User: The target is a STAS domain from Idiomarina: MLASVKVSDDKTLVFSGSLTRHSVAKLWSQRKSWSVGSETRVDLTDVEVIDTAGVAFLLEILKLVGDGKGPLTCIGASEQLKQIARVSGVESLLSLS
The starting antibody Fv, numbered sequentially along each chain: VH: EVQLVESGGGLVKPGGSLRLSCAASGFTVGSDEMHWVRQAPGKGLEWVSSIESGGGLTYYADSVKGRFTISRDNSGNSLFLQMNSLRVEDTAVYYCAREKILKSGGRYNFVFDNWGQGTLVTVSS VL: QSVLTQTPSASGTPGQRVTISCSGSRSNIGANGVYWFQQFPGAAPQLLIYRNNIRPSGVPARFSGSKSDTSASLAISGLRSEDEAHYYCAAWDASTDTQVFGGGTKVTVL

In silico complex, binder last:
């Protein structure tokens, strides 16, 4: 499964596939083409796999759009993501639903 | 006031090495993406390498991959370019430059706003 | 050798409008904001335009940028002798993860 990102409605970064140590660098390299703003949301509904590098990647997005203060709105979050955020102590930075 | 001052250029033989430095003031070098861009005598601008803010991901032009290494020292507020296995075609003025994130109008823009004066590297027998 | 294509030169008389074009691809100009830089002889480049058409503070309004599809354009209206310089376009290329530049255009004021 290939990782991908697209911008929807100039407000939502829609991710698909995997957000892992093997995929996030290429996704991040596309950030200059995103419509980046303070109201940006992240849609993870089609993300099948995420690891700790994937969570770090979401925090980099938060830094880019929200000055690191949070929370970054993430919809479609998997239970895997919620668990990693919990054990990593970053739940206050990510609004996971 | 933002300033970028390059140093470390000079004359070197093919196969040799040089390390370029770029001293930054007026901002924290780790907070912005930093670039090396070169210009051969009488030629146009050629991007060489960049290093991202924060996590420090690095990027290289194909012509320098495996030979050049970009790095930074945030405590010393400096950017570096280690150049190994130098070739005559690496002869150029080397500029360091800042690409910052500017937040305006509810949007974030990438702005390539400051350049140093450059340092000359001459690779010749 | 430049990834973005610019004509090597352009000229005009004072008061005229000069337009410089820059051709790229979907992965660079088509996907990302375009920069324009002005470079005087012996000097470092200076930012003129970012994100296709935005002038930073201090850049005269006679400089304007635009983008259509995979091409970008810089226009200098009311050309002045001090506009004689080299002009470079640039953009990030998302397919190669590189910053790409045009070959430059020498603007001559006649």
């Amino acid at each position: 499964m290939l990782a991908s990102v697209k911008v929807s409605d100039d407000k939502t970064l829609v991710f698909s596939g995997s957000l892992t140590r093997h995929s996030v660098a290429k996704l991040w390299s596309q950030r200059k083409s995103w419509s980046v703003g303070s109201e940006t949301r992240v849609d993870l509904t089609d993300v099948e796999v995420i690891d700790t590098a994937g969570v770090a990647f979401l925090l980099e997005i938060l830094k880019l759009v929200g000055d690191g203060k949070g929370p970054l709105t993430c919809i479609g979050a998997s239970e895997q993501l919620k668990q990693i955020a919990r054990v990593s102590g970053v739940e206050s930075l990510l609004s996971l639903s | 006031e933002v300033q970028l001052v390059e140093s470390g250029g000079g004359l070197v033989k093919p196969g040799g090495s040089l390390r370029l430095s770029c001293a930054a003031s007026g901002f924290t070098v780790g907070s912005d993406e930093m670039h090396w861009v070169r210009q051969a005598p009488g030629k146009g601008l050629e991007w060489v390498s960049s290093i991202e803010s924060g996590g420090g991901l690095t990027y290289y032009a194909d012509s320098v991959k495996g030979r050049f290494t970009i790095s930074r020292d945030n405590s010393g507020n400096s950017l570096f370019l280690q150049m190994n296995s130098l070739r005559v075609e690496d002869t150029a003025v080397y500029y360091c430059a800042r690409e910052k994130i500017l937040k305006s109008g509810g949007r974030y823009n990438f702005v390539f706003d400051n350049w140093g004066q450059g340092t000359l590297v001459t690779v010749s027998s | 050798q430049s990834v973005l294509t610019q004509t090597p030169s352009a000229s005009g008389t004072p008061g005229q409008r000069v337009t410089i074009s820059c051709s790229g691809s979907r992965s660079n100009i088509g996907a990302n904001g375009v920069y324009w830089f002005q470079q005087f002889p012996g000097a470092a480049p200076q930012l003129l335009i970012y994100r296709n058409n935005i002038r930073p503070s201090g850049v005269p309004a006679r400089f304007s940028g635009s983008k259509s599809d995979t091409s970008a354009s810089l226009a200098i209206s009311g050309l002045r002798s001090e506009d004689e310089a080299h002009y470079y376009c640039a953009a990030w290329d998302a397919s190669t993860d590189t910053q790409v530049f045009g070959g430059g255009t020498k603007v001559t004021v006649l």

Reply: Every structure and binding outcome here is a prediction, with no measurement behind it.

User: The first trial makes heavy Gly54 to Tyr and heavy Phe110 to Leu. Gly54 grazes target Lys63, and Phe110 packs on target Lys32. What happens to binding?

Reply: It is predicted to stay roughly unchanged, so the start remains the running best. Tyr54 lies against target Val24, Trp28, Phe57 and Glu60, and Leu110 still meets Lys32. Light-chain hydrogen bonds to target Lys26 and Ser29 disappear, perhaps offsetting the added packing.

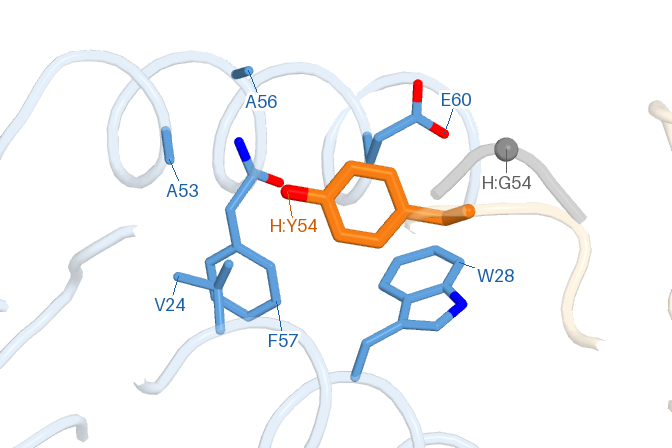
Heavy Gly54 to Tyr near target Val24, Trp28, Phe57 and Glu60, with the old side chain gray, the new orange and the target blue. Throughout, dashed lines are the polar contacts of just the one model drawn; a bond that most other predictions lack is treated as absent in the text.

User: Heavy Glu52 hydrogen-bonds to target Trp28 and forms a salt bridge with Arg31, while light Thr96 has no steady contact. Would Glu52 to Val with Thr96 to Tyr strengthen binding?

Reply: Yes, in the prediction, and this becomes the running best. Val52 packs on Trp28, while Tyr96 only brushes target Lys26. Heavy Leu57 now touches target Ala25 and Trp28, and heavy Tyr59 bonds to Ala25's backbone. Nonpolar packing may suit Trp28 better than a charge, though neither mutation is tested alone.

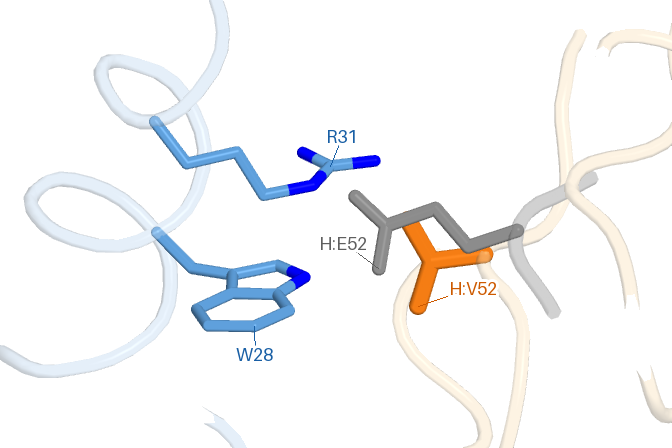
Heavy Glu52 to Val beside target Trp28 and Arg31.

User: Heavy Glu99 forms a salt bridge with target Lys32. Should I prioritize Glu99 to Trp?

Reply: No, predicted binding falls sharply, and no reliable pose emerges. A bulky, neutral ring probably cannot replace the lysine's charge partner.

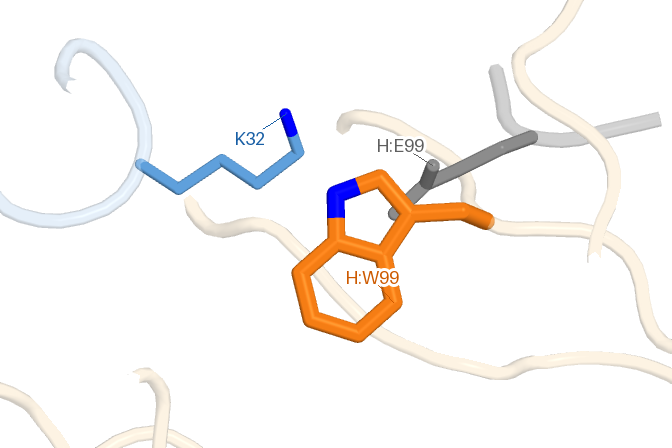
Heavy Glu99 to Trp with target Lys32.

User: Heavy Glu33 pairs with target Arg31 and Lys32. Heavy Tyr59 bonds to target Ala25's backbone and packs on Ser29. With Glu33 to Tyr and Tyr59 to Asn, would binding remain the same?

Reply: No, it is predicted to drop steeply, leaving the complex without a dependable pose. Losing two salt bridges is a plausible cause, but so is losing the ring at 59.

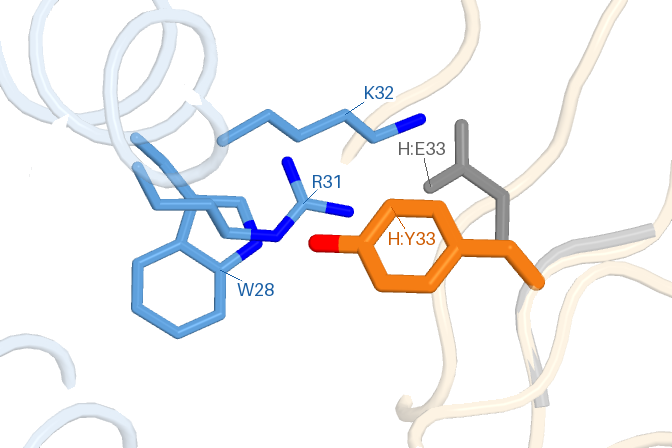
Heavy Glu33 to Tyr, overlaid on the earlier pose, with target Trp28, Arg31 and Lys32.

User: What happens with heavy Phe110 to Pro and light Asp97 to Asn? Phe110 rests on target Arg31 and Lys32, while Asp97 forms a salt bridge with target Lys26 and a hydrogen bond with Ser29.

Reply: Modelled binding gets much weaker, and the pose is uncertain. Proline may distort the heavy CDR3 loop, and asparagine removes a charge; their effects cannot be separated.

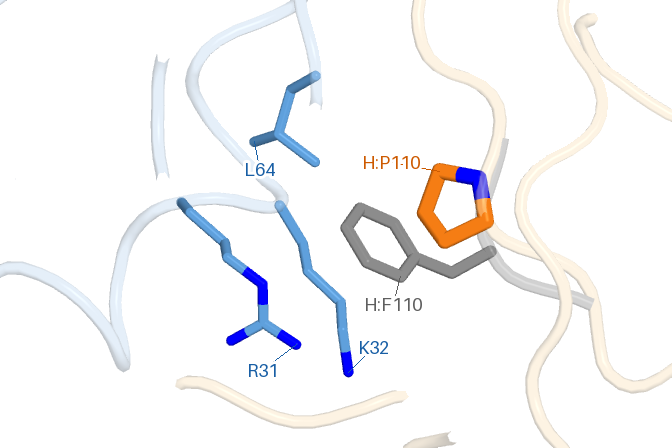
Heavy Phe110 to Pro with target Arg31, Lys32 and Leu64.

User: Heavy Ile101 packs on target Leu64. Would Ile101 to Glu strengthen binding, together with light Asp97 to Ala at the Lys26 and Ser29 contact?

Reply: No, it is expected to weaken greatly. Glu101 still meets Leu64, Ala97 hardly reaches Ser29, and heavy Lys103 loses its bonds to the target backbone at Lys63, Leu64 and Gly66. A charge against leucine may be costly, as may the shorter side chain at 97.

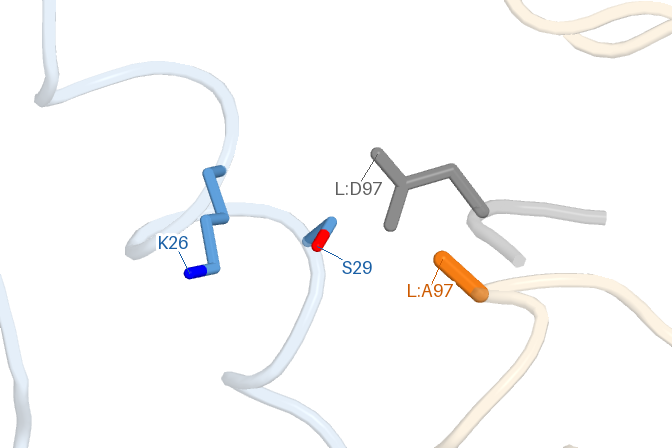
Light Asp97 to Ala near target Lys26 and Ser29.

User: Heavy Leu57 touches target Ala25 and Trp28. Should I prioritize Leu57 to Tyr?

Reply: Yes, predicted binding rises, making this the running best. Tyrosine keeps both contacts and adds target Val24, probably because its ring covers more of this nonpolar patch.

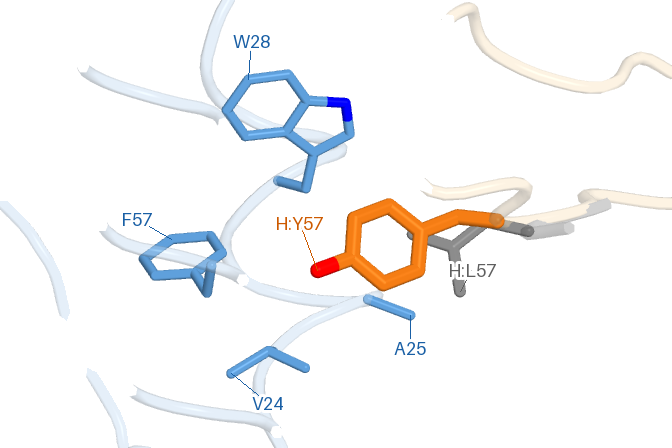
Heavy Leu57 to Tyr with target Val24, Ala25, Trp28 and Phe57.

User: Light Asn32 hydrogen-bonds to target Ser33's backbone. If Asn32 to Asp were the only difference, would binding remain the same?

Reply: No, computed binding decreases. Asp32 lies against target Lys32, but the backbone bond is gone, perhaps because aspartate lacks asparagine's hydrogen-bond donor.

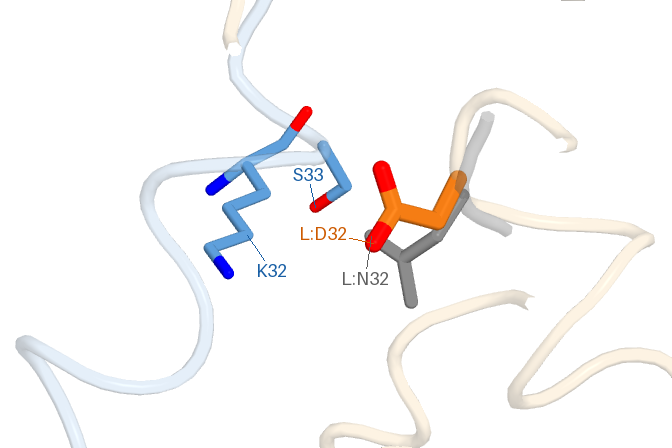
Light Asn32 to Asp beside target Lys32 and Ser33.

User: What happens if that same light Asn32 goes to Leu?

Reply: Predicted binding gets weaker. Leucine touches Ser33 without bonding to it, and the backbones of light Ala94 and Ser95 lose their bonds to target Lys26. Both substitutions suggest that asparagine's hydrogen bond matters.

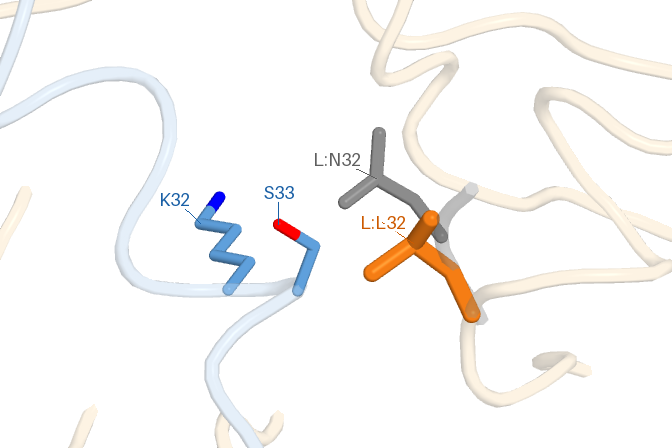
Light Asn32 to Leu beside target Lys32 and Ser33.

User: Heavy Lys103 bonds to the target backbone at Lys63, Leu64 and Gly66, and heavy Phe110 covers Arg31 and Lys32. Would Lys103 to Phe with Phe110 to Tyr strengthen binding?

Reply: No, the prediction is far weaker. Phe103 finds no lasting contact, Tyr110 keeps only Lys32, and heavy Gly106 loses its backbone bond with target Ser38. Lysine's amine probably suits the free carbonyls at this helix end, though Tyr110 may share the blame.

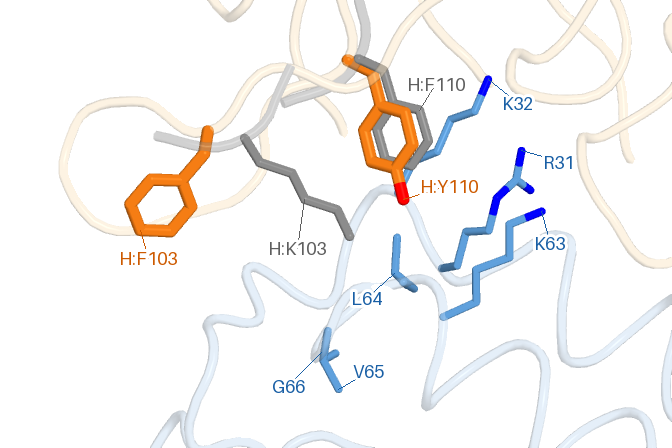
Heavy Phe110 to Tyr and Lys103 to Phe, with target Arg31, Lys32 and Lys63 through Gly66.

User: Heavy Gly55 skims target Glu60, and light Asp97 still holds target Lys26 and Ser29. Should I prioritize Gly55 to Ser with Asp97 to Ile?

Reply: Yes, predicted binding rises, and this is the new running best. Ser55 bonds to Glu60 through both backbone and side chain, while Ile97 packs on Lys26 and Ser29. The salt bridge at 97 thus seems dispensable in this pairing, though either mutation could drive the gain.

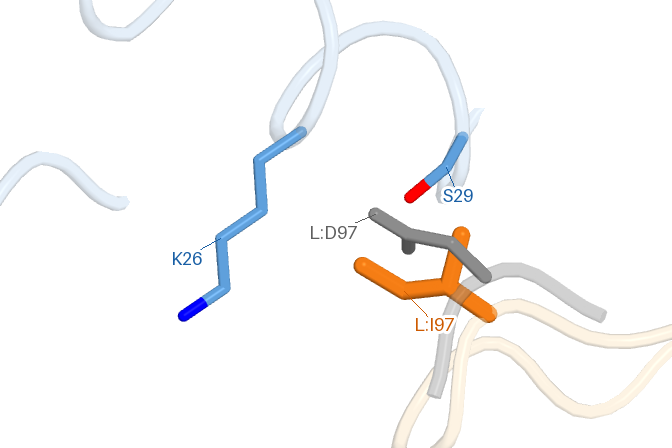
Light Asp97 to Ile against target Lys26 and Ser29.

User: Light Ala31 and Arg51 just brush target Ser33 and Ser35, respectively. With Ala31 to Leu and Arg51 to Tyr, would binding remain the same?

Reply: No, it is predicted to fall a long way. Neither new residue holds a contact, and heavy Ser55 lets go of Glu60. The local contacts don't explain so large a loss.

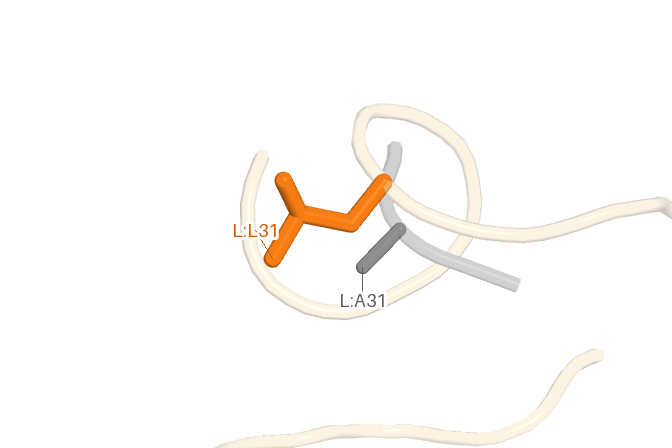
Light Ala31 to Leu, with the old binder overlaid on the new pose and no target residue close enough to draw.

User: Heavy Tyr57 now packs on target Val24, Ala25, Trp28 and Phe57. What happens with Tyr57 to Phe?

Reply: Modelled binding gets weaker. The ring keeps the first three contacts but loses target Phe57, and heavy Ser55 drops its side-chain bond to Glu60. The hydroxyl may extend the ring's reach and help seat the loop.

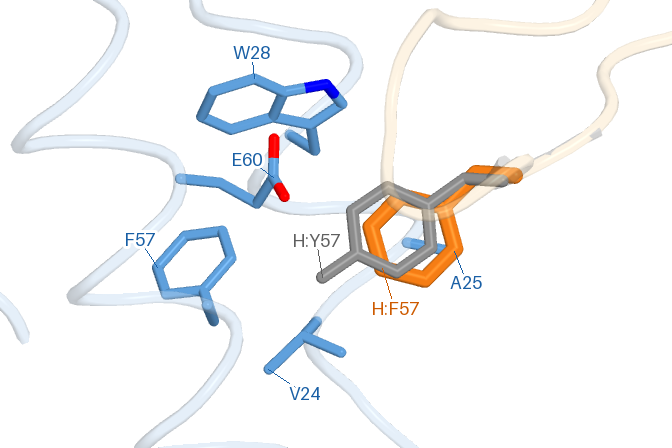
Heavy Tyr57 to Phe with target Val24, Ala25, Trp28, Phe57 and Glu60.

User: Heavy Val52 sits on target Trp28, and light Asn32 bonds to target Ser33. Would Val52 to Tyr with Asn32 to Arg strengthen binding?

Reply: No, it is predicted to weaken severely. Tyr52 touches target Trp28, Ser29 and Arg31, and Arg32 bonds to target Ser35 and Lys32's backbone. However, heavy Tyr57, Tyr59 and Lys103 each lose a contact, so the larger side chains may displace their neighbors.

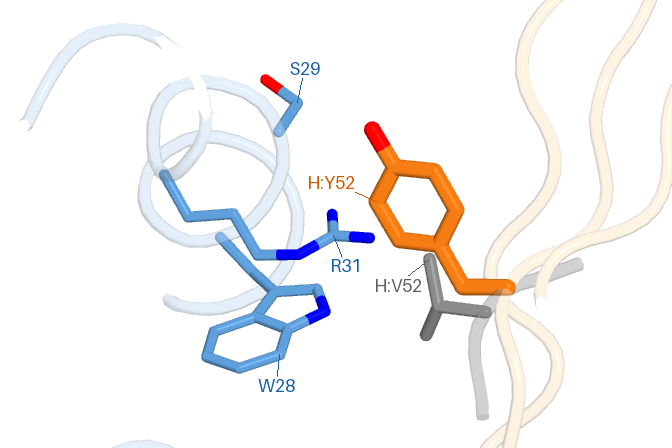
Heavy Val52 to Tyr with target Trp28, Ser29 and Arg31.

User: Heavy Phe110 packs on target Arg31 and Lys32, and light Gln99 grazes Lys32. Should I prioritize Phe110 to Val with Gln99 to Tyr?

Reply: No, expected binding falls heavily. Tyr99 packs on and bonds to Lys32, but Val110 loses touch, the pose shifts, and heavy Val52 and Ser55 lose their hold on Trp28 and Glu60. Valine may be too short, or tyrosine may crowd the site.

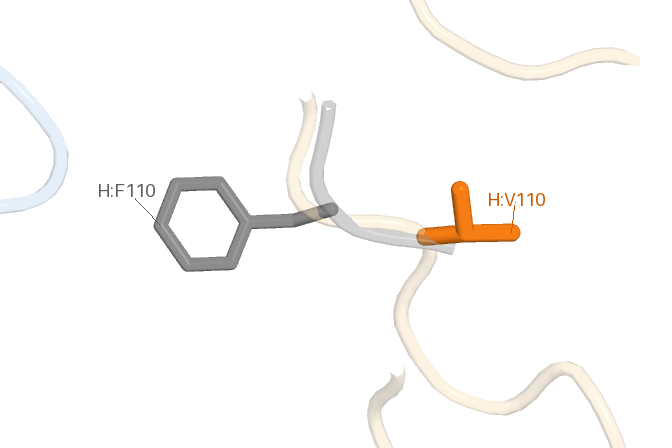
Heavy Phe110 to Val, with the old binder overlaid on the new pose and no target residue close enough to draw.

User: Which design is best overall, and what does this target want?

Reply: The best carries heavy Glu52 to Val, Gly55 to Ser and Leu57 to Tyr, plus light Thr96 to Tyr and Asp97 to Ile. It is predicted to bind far better than the start, with a confidently modelled interface.

Its sequence: VH: EVQLVESGGGLVKPGGSLRLSCAASGFTVGSDEMHWVRQAPGKGLEWVSSIVSGSGYTYYADSVKGRFTISRDNSGNSLFLQMNSLRVEDTAVYYCAREKILKSGGRYNFVFDNWGQGTLVTVSS VL: QSVLTQTPSASGTPGQRVTISCSGSRSNIGANGVYWFQQFPGAAPQLLIYRNNIRPSGVPARFSGSKSDTSASLAISGLRSEDEAHYYCAAWDASYITQVFGGGTKVTVL

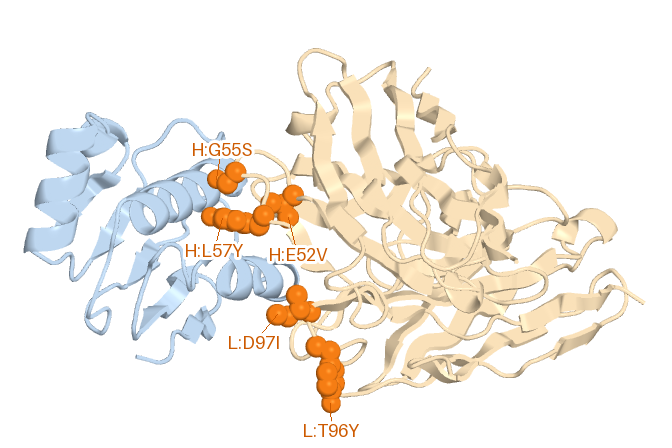
The final complex, target pale blue and binder pale orange, with mutated side chains as orange spheres.

The predictions favor acidic heavy Glu33 and Glu99 facing target Arg31 and Lys32, with heavy Phe110 packed alongside. The patch around target Val24, Ala25 and Trp28 suits compact heavy Val52 and aromatic Tyr57 and Tyr59. Hydrogen-bond donors fit at heavy Ser55 for target Glu60, heavy Lys103 for the helix end around Leu64, and light Asn32 for Ser33's backbone. Light Ile97 can pack on target Lys26 without a charge.

Single mutations argue against replacing heavy Glu99 with a bulky ring, removing heavy Tyr57's hydroxyl, or giving up light Asn32's hydrogen bond. Paired mutations suggest, less firmly, avoiding bulk at heavy 52, short residues at heavy 110, and a charge against target Leu64.